# Nanobody substitutions at a lysine-bearing loop of a DUF7726 protein

A lysine on a loop between two helices is the landmark of this site on a DUF7726 domain-containing protein from Pleosporineae. The binder is a nanobody of 117 residues. All structures and binding outcomes described here are computed, not measured.

Target sequence: MLGIKTIPAAKKVATATGKDVVPKVDDIKLAGEEDDAVEVYDTCDEIRRKINAFLKKPGVTAAAFCRAISASHHKTPKKISSTQLSAFRSKKGPYAGNTSAVFYGSYVYFEKLRIKEGKPKSKKRQEMEKIHGVRGGVVTDHLMETFICFGNERPSMDSFGRLTIHKK

Starting nanobody: QVQLQESGGGLVQAGGSLRLSCKASGITLRGLDLTWYRQAPGKERELVALILGEDQIKTVDSVKGRFTISRDNVQNTVYLEMNNLKPEDTAVYYCNADDLESEKEYWGQGTQVTVSS

Predicted complex (target, then binder):
Amino acid sequence: MLGIKTIPAAKKVATATGKDVVPKVDDIKLAGEEDDAVEVYDTCDEIRRKINAFLKKPGVTAAAFCRAISASHHKTPKKISSTQLSAFRSKKGPYAGNTSAVFYGSYVYFEKLRIKEGKPKSKKRQEMEKIHGVRGGVVTDHLMETFICFGNERPSMDSFGRLTIHKK
Amino acid sequence: QVQLQESGGGLVQAGGSLRLSCKASGITLRGLDLTWYRQAPGKERELVALILGEDQIKTVDSVKGRFTISRDNVQNTVYLEMNNLKPEDTAVYYCNADDLESEKEYWGQGTQVTVSS
């Protein structure tokens, strides 16, 4: 496309985002989606990794992505701003940002995309289901702030968000 | 300078109707994400209705069928038509425009809606 950098009008017609560049996933249904209760099986760090990789694809914009993950909220409408996306992306830790609409919306979008593309669950995803499945996935409705330990114990957390309490 | 100016609020009896307007100056609303929020005393600000870009309209369940968001690109104005108003709709209503491309978000100062029983 010889005029791609000389025809910025296509950038001003950003309303077409999501037609050709960010795949539509409305044809995929997940259990619980109508109640915004899809079970989440990625950490916040894994979702950040997926977001970063997705935004690197040619033609993908943060605007189109924000609209796609806003649309992934089915019961309570969400408007995900560029500020909210940036705030989520700047955090670090398996549960850092777990109550954000970005986290839940991104998980739903990427899970539908995986299914639409016919991809199998990764080994990491299978392990996450084993670790978190009994509780219905990674917690999304409250913060993970406090751990109660006895004085001869200390907590540690692995990259899957699994808490381990050790004796001194 | 960018300004969003809400108008059309007031006191109305339950079952009544109001139309809120949010006129923009300094930006063009076409293609932006447009949202009406409301905030009752002592409560968090909540989303009421939104237009995502050019075509996706969403409305929260508590006002679905009663409230309608729309945009007039000629008047550069976003509207909230509110019908069958209830006392629980009493709040300050805020207009929001989000230009995701430039990463800038704009807020109006709000307009009071009071629904008496």

Numbering is sequential along each chain and follows no antibody scheme. The lysine is the target's Lys79, which forms salt bridges with the nanobody's Asp33 in CDR1 and Asp98 in CDR3. Framework residues Leu47 and Val60 rest on the target's nearby Pro77, while Leu100 of CDR3 lies against the target's Ala63, Cys66, Arg67, Ser81 and Ser82. Each variant is made from, and compared with, the running best, initially the starting design.

## The CDR loops around Arg67 and Lys79

The first variant changes the nanobody's Gly31 to Tyr, Glu54 to Phe, Lys58 to Met and Glu105 to Phe, and is a far poorer predicted binder. Originally, the backbone of Gly31 hydrogen-bonds to the target's Arg67 and Lys58 lies against Pro77, while the two glutamates make little or no contact. The variant has no dependable pose, so the loss cannot be traced to any one substitution.

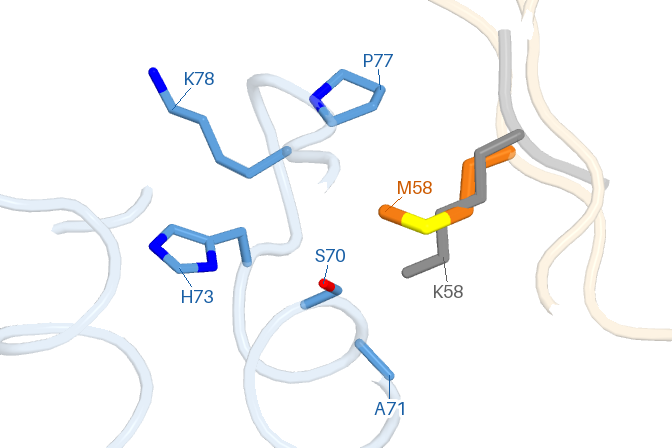
Lys58 to Met near the target's Pro77 and Lys78, with the old side chain in gray, the new one in orange and target residues in blue. Here and below, any dashes link polar atoms that lie close in one sampled model; the text goes by what most predictions agree on, which may be fewer bonds.

Changing Leu52 to Trp in CDR2 gives a much poorer predicted binder. The leucine only grazes the target's Arg67, Ser70 and Lys79, and with tryptophan the complex cannot be modelled with confidence. The large indole ring may be hard to accommodate as this design sits on the target.

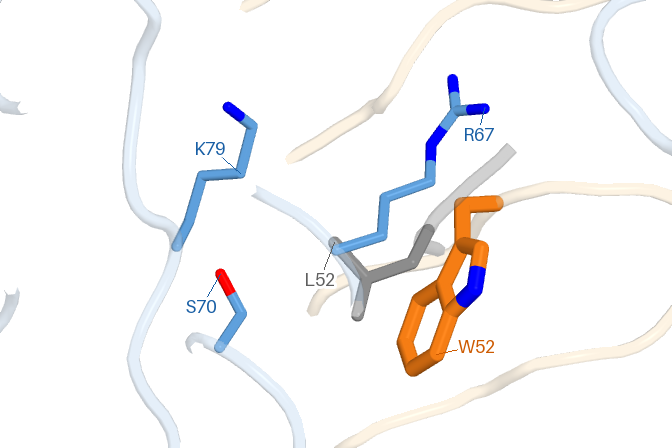
Leu52 to Trp, laid onto the earlier pose beside the target's Arg67, Ser70 and Lys79.

With Asp33 to Arg, Thr35 to Val, Gly53 to Ser and Glu103 to Trp, the nanobody is a far poorer predicted binder, and its placement is uncertain. Asp33 had paired with the target's Arg67 and Lys79, so a positive charge here plausibly turns attraction into repulsion. However, Glu103 had packed against the target's Ser82, Thr35 and Gly53 lay at the edge of contact, and none of the changes is tested separately.

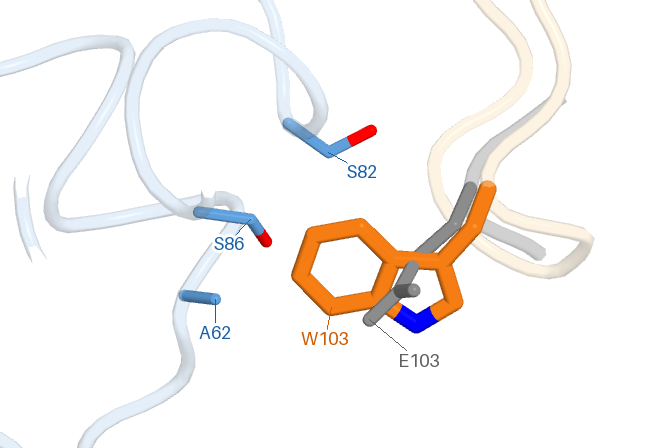
Glu103 to Trp, superposed on the earlier pose near the target's Ala62, Ser82 and Ser86.

Combining Leu52 to Gly, Glu54 to Gln, Asp98 to Arg and Leu100 to Val also produces a much poorer predicted binder. No reliable pose emerges. Arginine replaces an acidic partner of the target's Lys79, and valine shortens the side chain that reached Ala63 and Cys66. Either could matter, and the two CDR2 substitutions cannot be excluded.

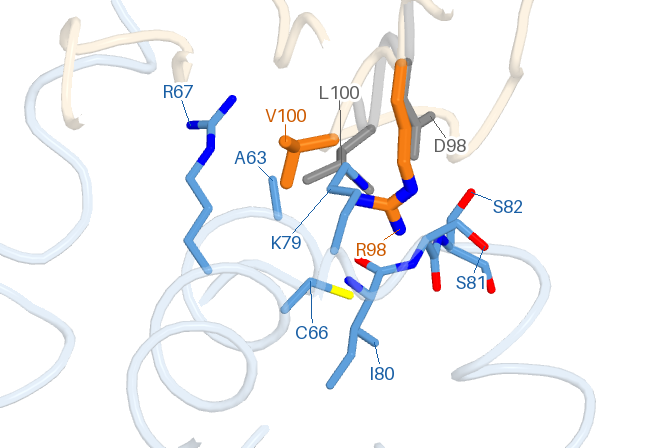
Leu100 to Val and Asp98 to Arg, placed on the earlier pose with the target's Ala63, Cys66, Lys79 and Ser82.

Next come Asp33 to Glu, Gly53 to Ser, Glu101 to Phe and Glu103 to Arg, which together make a far poorer predicted binder. Glutamate keeps the charge at nanobody position 33 but lengthens its reach, which might disturb the pairing with the target's Arg67 and Lys79. The variant also loses two CDR3 acids near a basic site. Without a trustworthy pose, the cause remains open.

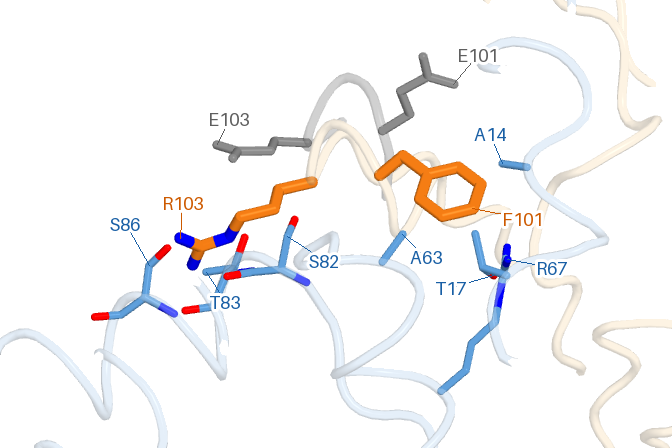
Glu101 to Phe and Glu103 to Arg, overlaid on the earlier pose near the target's Ala63, Arg67 and Ser82.

Gly31 to Asn, in CDR1, yields a roughly equivalent predicted binder. Both residues hydrogen-bond to the target's Arg67 through the backbone, which may explain why the added side chain makes little difference. The starting design remains the running best.

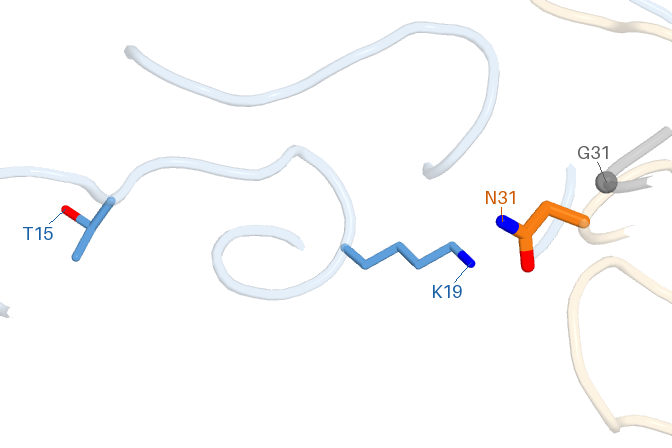
Gly31 to Asn, shown with the target's Thr15 and Lys19.

## CDR3 between the target's helices and loop

Replacing Leu100 with Phe makes a far better predicted binder. The ring keeps leucine's contacts with the target's Ala63, Cys66, Ser81 and Ser82 and reaches Ala62 in place of Arg67. The nanobody's Glu103 no longer packs against Ser82. The small target side chains here probably leave room that a broad, nonpolar ring fills more fully than leucine does. This variant becomes the running best.

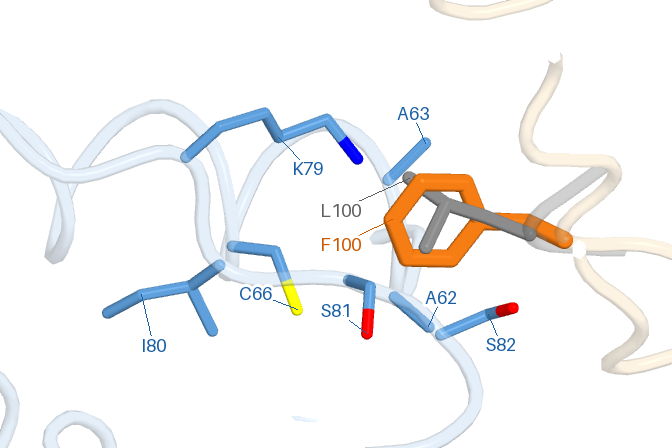
Leu100 to Phe among the target's Ala62, Ala63, Cys66, Ser81 and Ser82, with the old binder laid onto the new pose.

On this background, Asp98 to Leu gives a much poorer predicted binder. In the running best, Asp98 forms a salt bridge with the target's Lys79, lies against Ser81 and hydrogen-bonds to both the side chain and backbone of Ser82. Leucine merely touches Lys79. The nanobody shifts, Asp33 loses its own salt bridge to that lysine, and Val60 leaves the target's Pro77. New contacts from nanobody residues Thr35, Leu52 and Lys58 do not compensate, suggesting that the carboxylate helps set the whole pose.

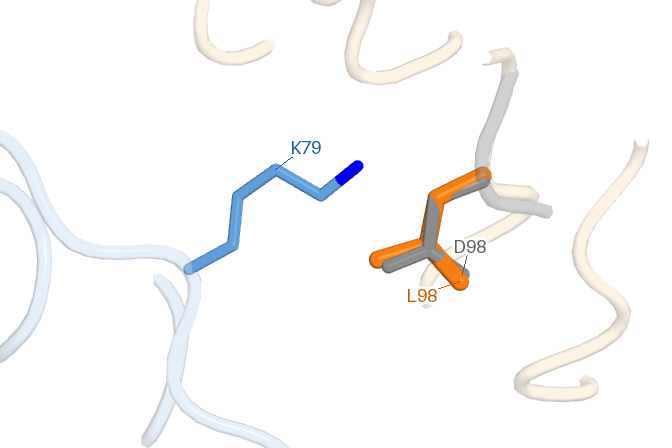
Asp98 to Leu beside the target's Lys79, with the old binder superposed on the new pose.

The variant carrying Gln56 to Arg, Ile57 to Phe, Thr59 to Asn and Asp98 to Ser is a far poorer predicted binder. Its Arg56 gains a hydrogen bond to the backbone of the target's Val22 and packs against Arg67 and Ala68, while positions 57 and 59 still make no lasting contact. Ser98 hydrogen-bonds to the target's Lys79 but lacks aspartate's charge and its bonds to Ser82. Again the pose moves and Asp33 parts from Lys79. The resemblance to the Leu98 variant points to position 98, although the other substitutions may contribute.

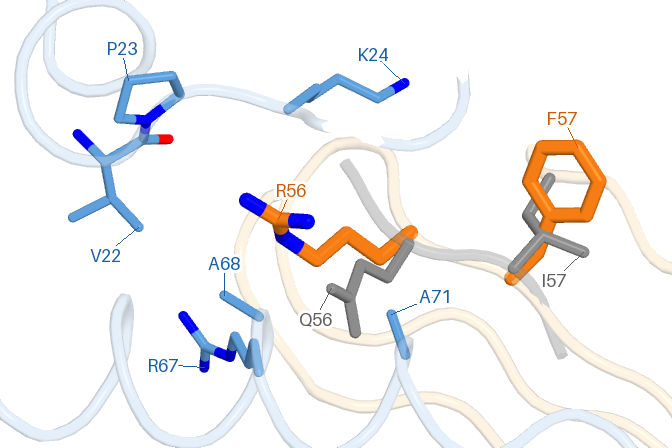
Gln56 to Arg and Ile57 to Phe near the target's Val22, Arg67 and Ala68, with the old binder overlaid on the new pose.

## The surfaces flanking Lys79

Leu52 to Trp, now made alongside Phe100, produces a better predicted binder. Leucine in this background packs against the target's Arg67 and Lys79, and tryptophan extends that contact to Ser70. The pose adjusts, bringing the nanobody's Leu50 against Lys79 too. An indole suits the long aliphatic portions of arginine and lysine. Because the same substitution was strongly unfavorable alongside Leu100, its value depends on context, perhaps because Phe100 seats the nanobody in a way that admits the ring. The running best now carries Trp52 and Phe100.

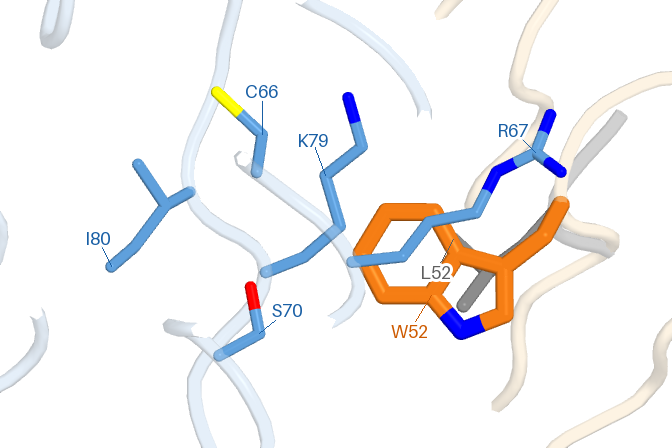
Leu52 to Trp with the target's Arg67, Ser70 and Lys79.

When Thr35 in CDR1 is changed to Asp, the result is a much poorer predicted binder. Threonine scarcely reaches the target's Lys79, whereas aspartate packs against it without forming a salt bridge. The nanobody's Leu47 also trades contact with Pro77 for contact with Lys79. With Asp33 and Asp98 already at this lysine, a further carboxylate may be costly to shield from water and may repel its neighbors.

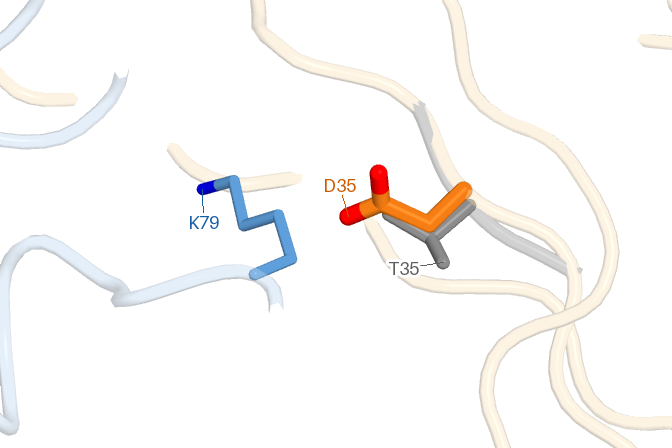
Thr35 to Asp next to the target's Lys79.

A far poorer predicted binder results from Phe100 to Gln. Glutamine hydrogen-bonds to the backbone of the target's Ala63 and still touches Ala63 and Ser82, but gives up Ala62, Cys66 and Ser81. Elsewhere, the nanobody's Asp98 loses its packing on Ser82 and Leu47 meets Lys79. The new polar bond seems a poor exchange for the ring's broad coverage.

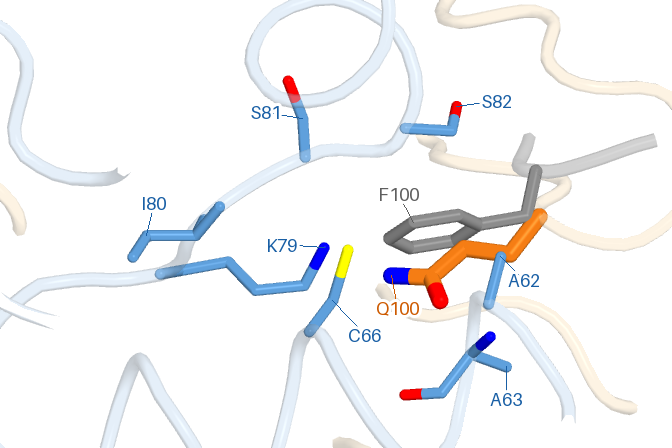
Phe100 to Gln among the target's Ala62, Ala63, Cys66, Ser81 and Ser82.

Trp52 to Asp, Gly53 to Lys, Asp55 to Ser and Phe100 to Tyr together give a poorer predicted binder. Tyr100 preserves phenylalanine's packing and adds hydrogen bonds to the target's Lys79 and the backbone of Ile80. Asp52 forms a salt bridge with the target's Arg67 but abandons tryptophan's packing, and positions 53 and 55 lose their faint contacts. Removing the indole is a plausible cause, though the effect of tyrosine alone is unknown.

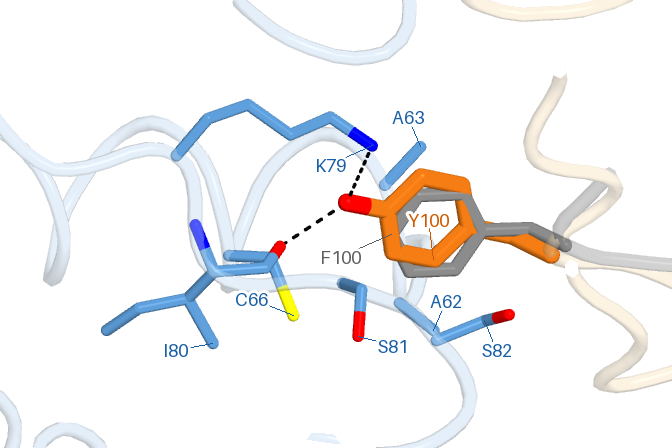
Phe100 to Tyr, drawn with the target's Ala63, Cys66, Lys79, Ile80 and Ser82.

## The Ser82 edge and the rim near Arg67

With Thr28 to Ser, Lys58 to Asn, Glu103 to Thr and Lys104 to Arg, the nanobody is a better predicted binder. Thr103 packs against the target's Ser82, where glutamate only brushed Ser82, Thr83 and Ser86. Position 104 remains marginal, and positions 28 and 58 have no persistent contact before or after. A compact threonine may fit this edge better, but the contacts explain little and no substitution is isolated. All four are carried into the running best.

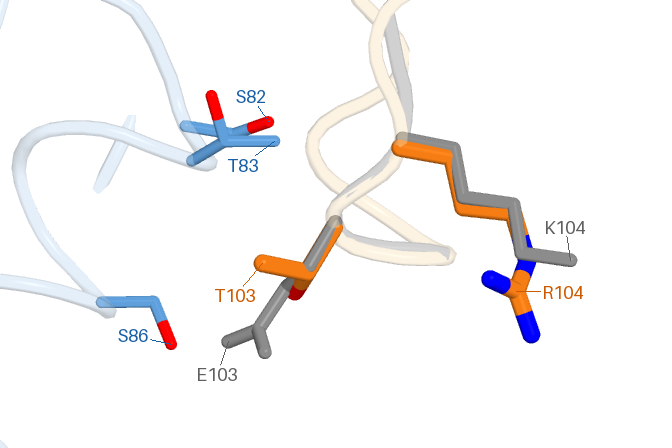
Glu103 to Thr and Lys104 to Arg near the target's Ser82, Thr83 and Ser86.

Asp98 to Gln leaves a much poorer predicted binder. Aspartate had linked the target's Lys79 to Ser81 and Ser82, whereas the variant has no reliable pose. Glutamine can hydrogen-bond but is longer and neutral. As with the other replacements here, the result suggests a need for a short, negatively charged side chain.

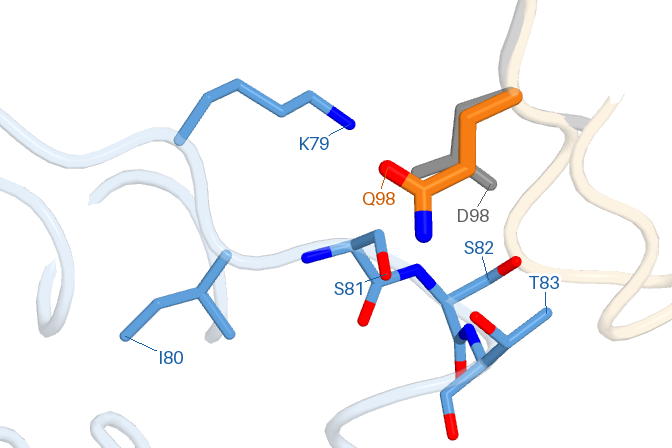
Asp98 to Gln, laid onto the earlier pose with the target's Lys79, Ser81 and Ser82.

Substituting Gly53 in CDR2 with Leu makes a poorer predicted binder. Glycine just grazes the target's Arg67, and leucine adds only a glancing contact with Ala63. These contacts do not explain the decline, though the loop may benefit from glycine's backbone freedom.

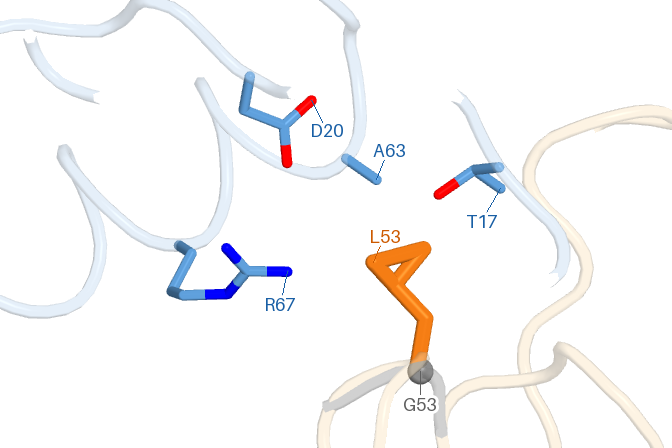
Gly53 to Leu near the target's Ala63 and Arg67, with the old binder placed on the new pose.

## The whole interface

The best design overall carries Ser28, Trp52, Asn58, Phe100, Thr103 and Arg104. It is a far better predicted binder than the starting nanobody, and its interface is modelled with confidence.

Final nanobody: QVQLQESGGGLVQAGGSLRLSCKASGISLRGLDLTWYRQAPGKERELVALIWGEDQINTVDSVKGRFTISRDNVQNTVYLEMNNLKPEDTAVYYCNADDFESTREYWGQGTQVTVSS

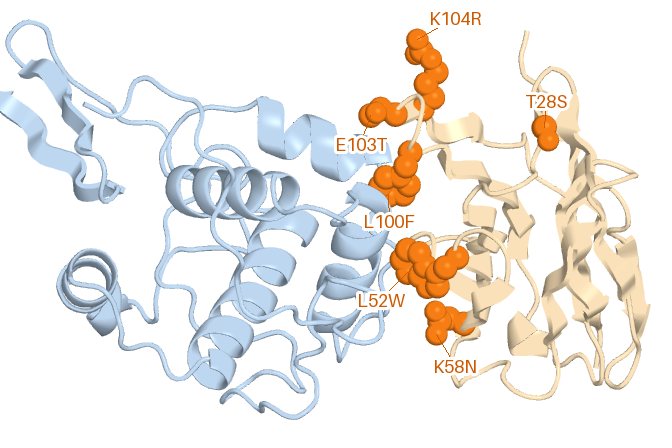
The final complex, with the target in pale blue, the nanobody in pale orange and the side chains that differ from the start as orange spheres.

The predictions favor a binder that surrounds the target's Lys79 with Asp33 and Asp98 at its charged tip and Leu50 and Trp52 along its side. Aspartate at position 98 has the strongest support, since it also bonds to the target's Ser82 and every variant replacing it fares much worse. Position 100 favors a broad, nonpolar ring against the target's Ala62, Ala63 and Cys66. With Phe100 present, position 52 favors tryptophan across the target's Arg67, Ser70 and Lys79. Supporting contacts, none tested alone, come from Leu47 and Val60 on the target's Pro77, Thr103 on Ser82, and Glu105, which hydrogen-bonds to Ser81 and Thr83.

The predictions disfavor an extra acid at nanobody position 35, leucine in place of Gly53, glutamine at position 100, and any exchange of the Asp98 carboxylate or the aromatic packing for scattered new polar contacts.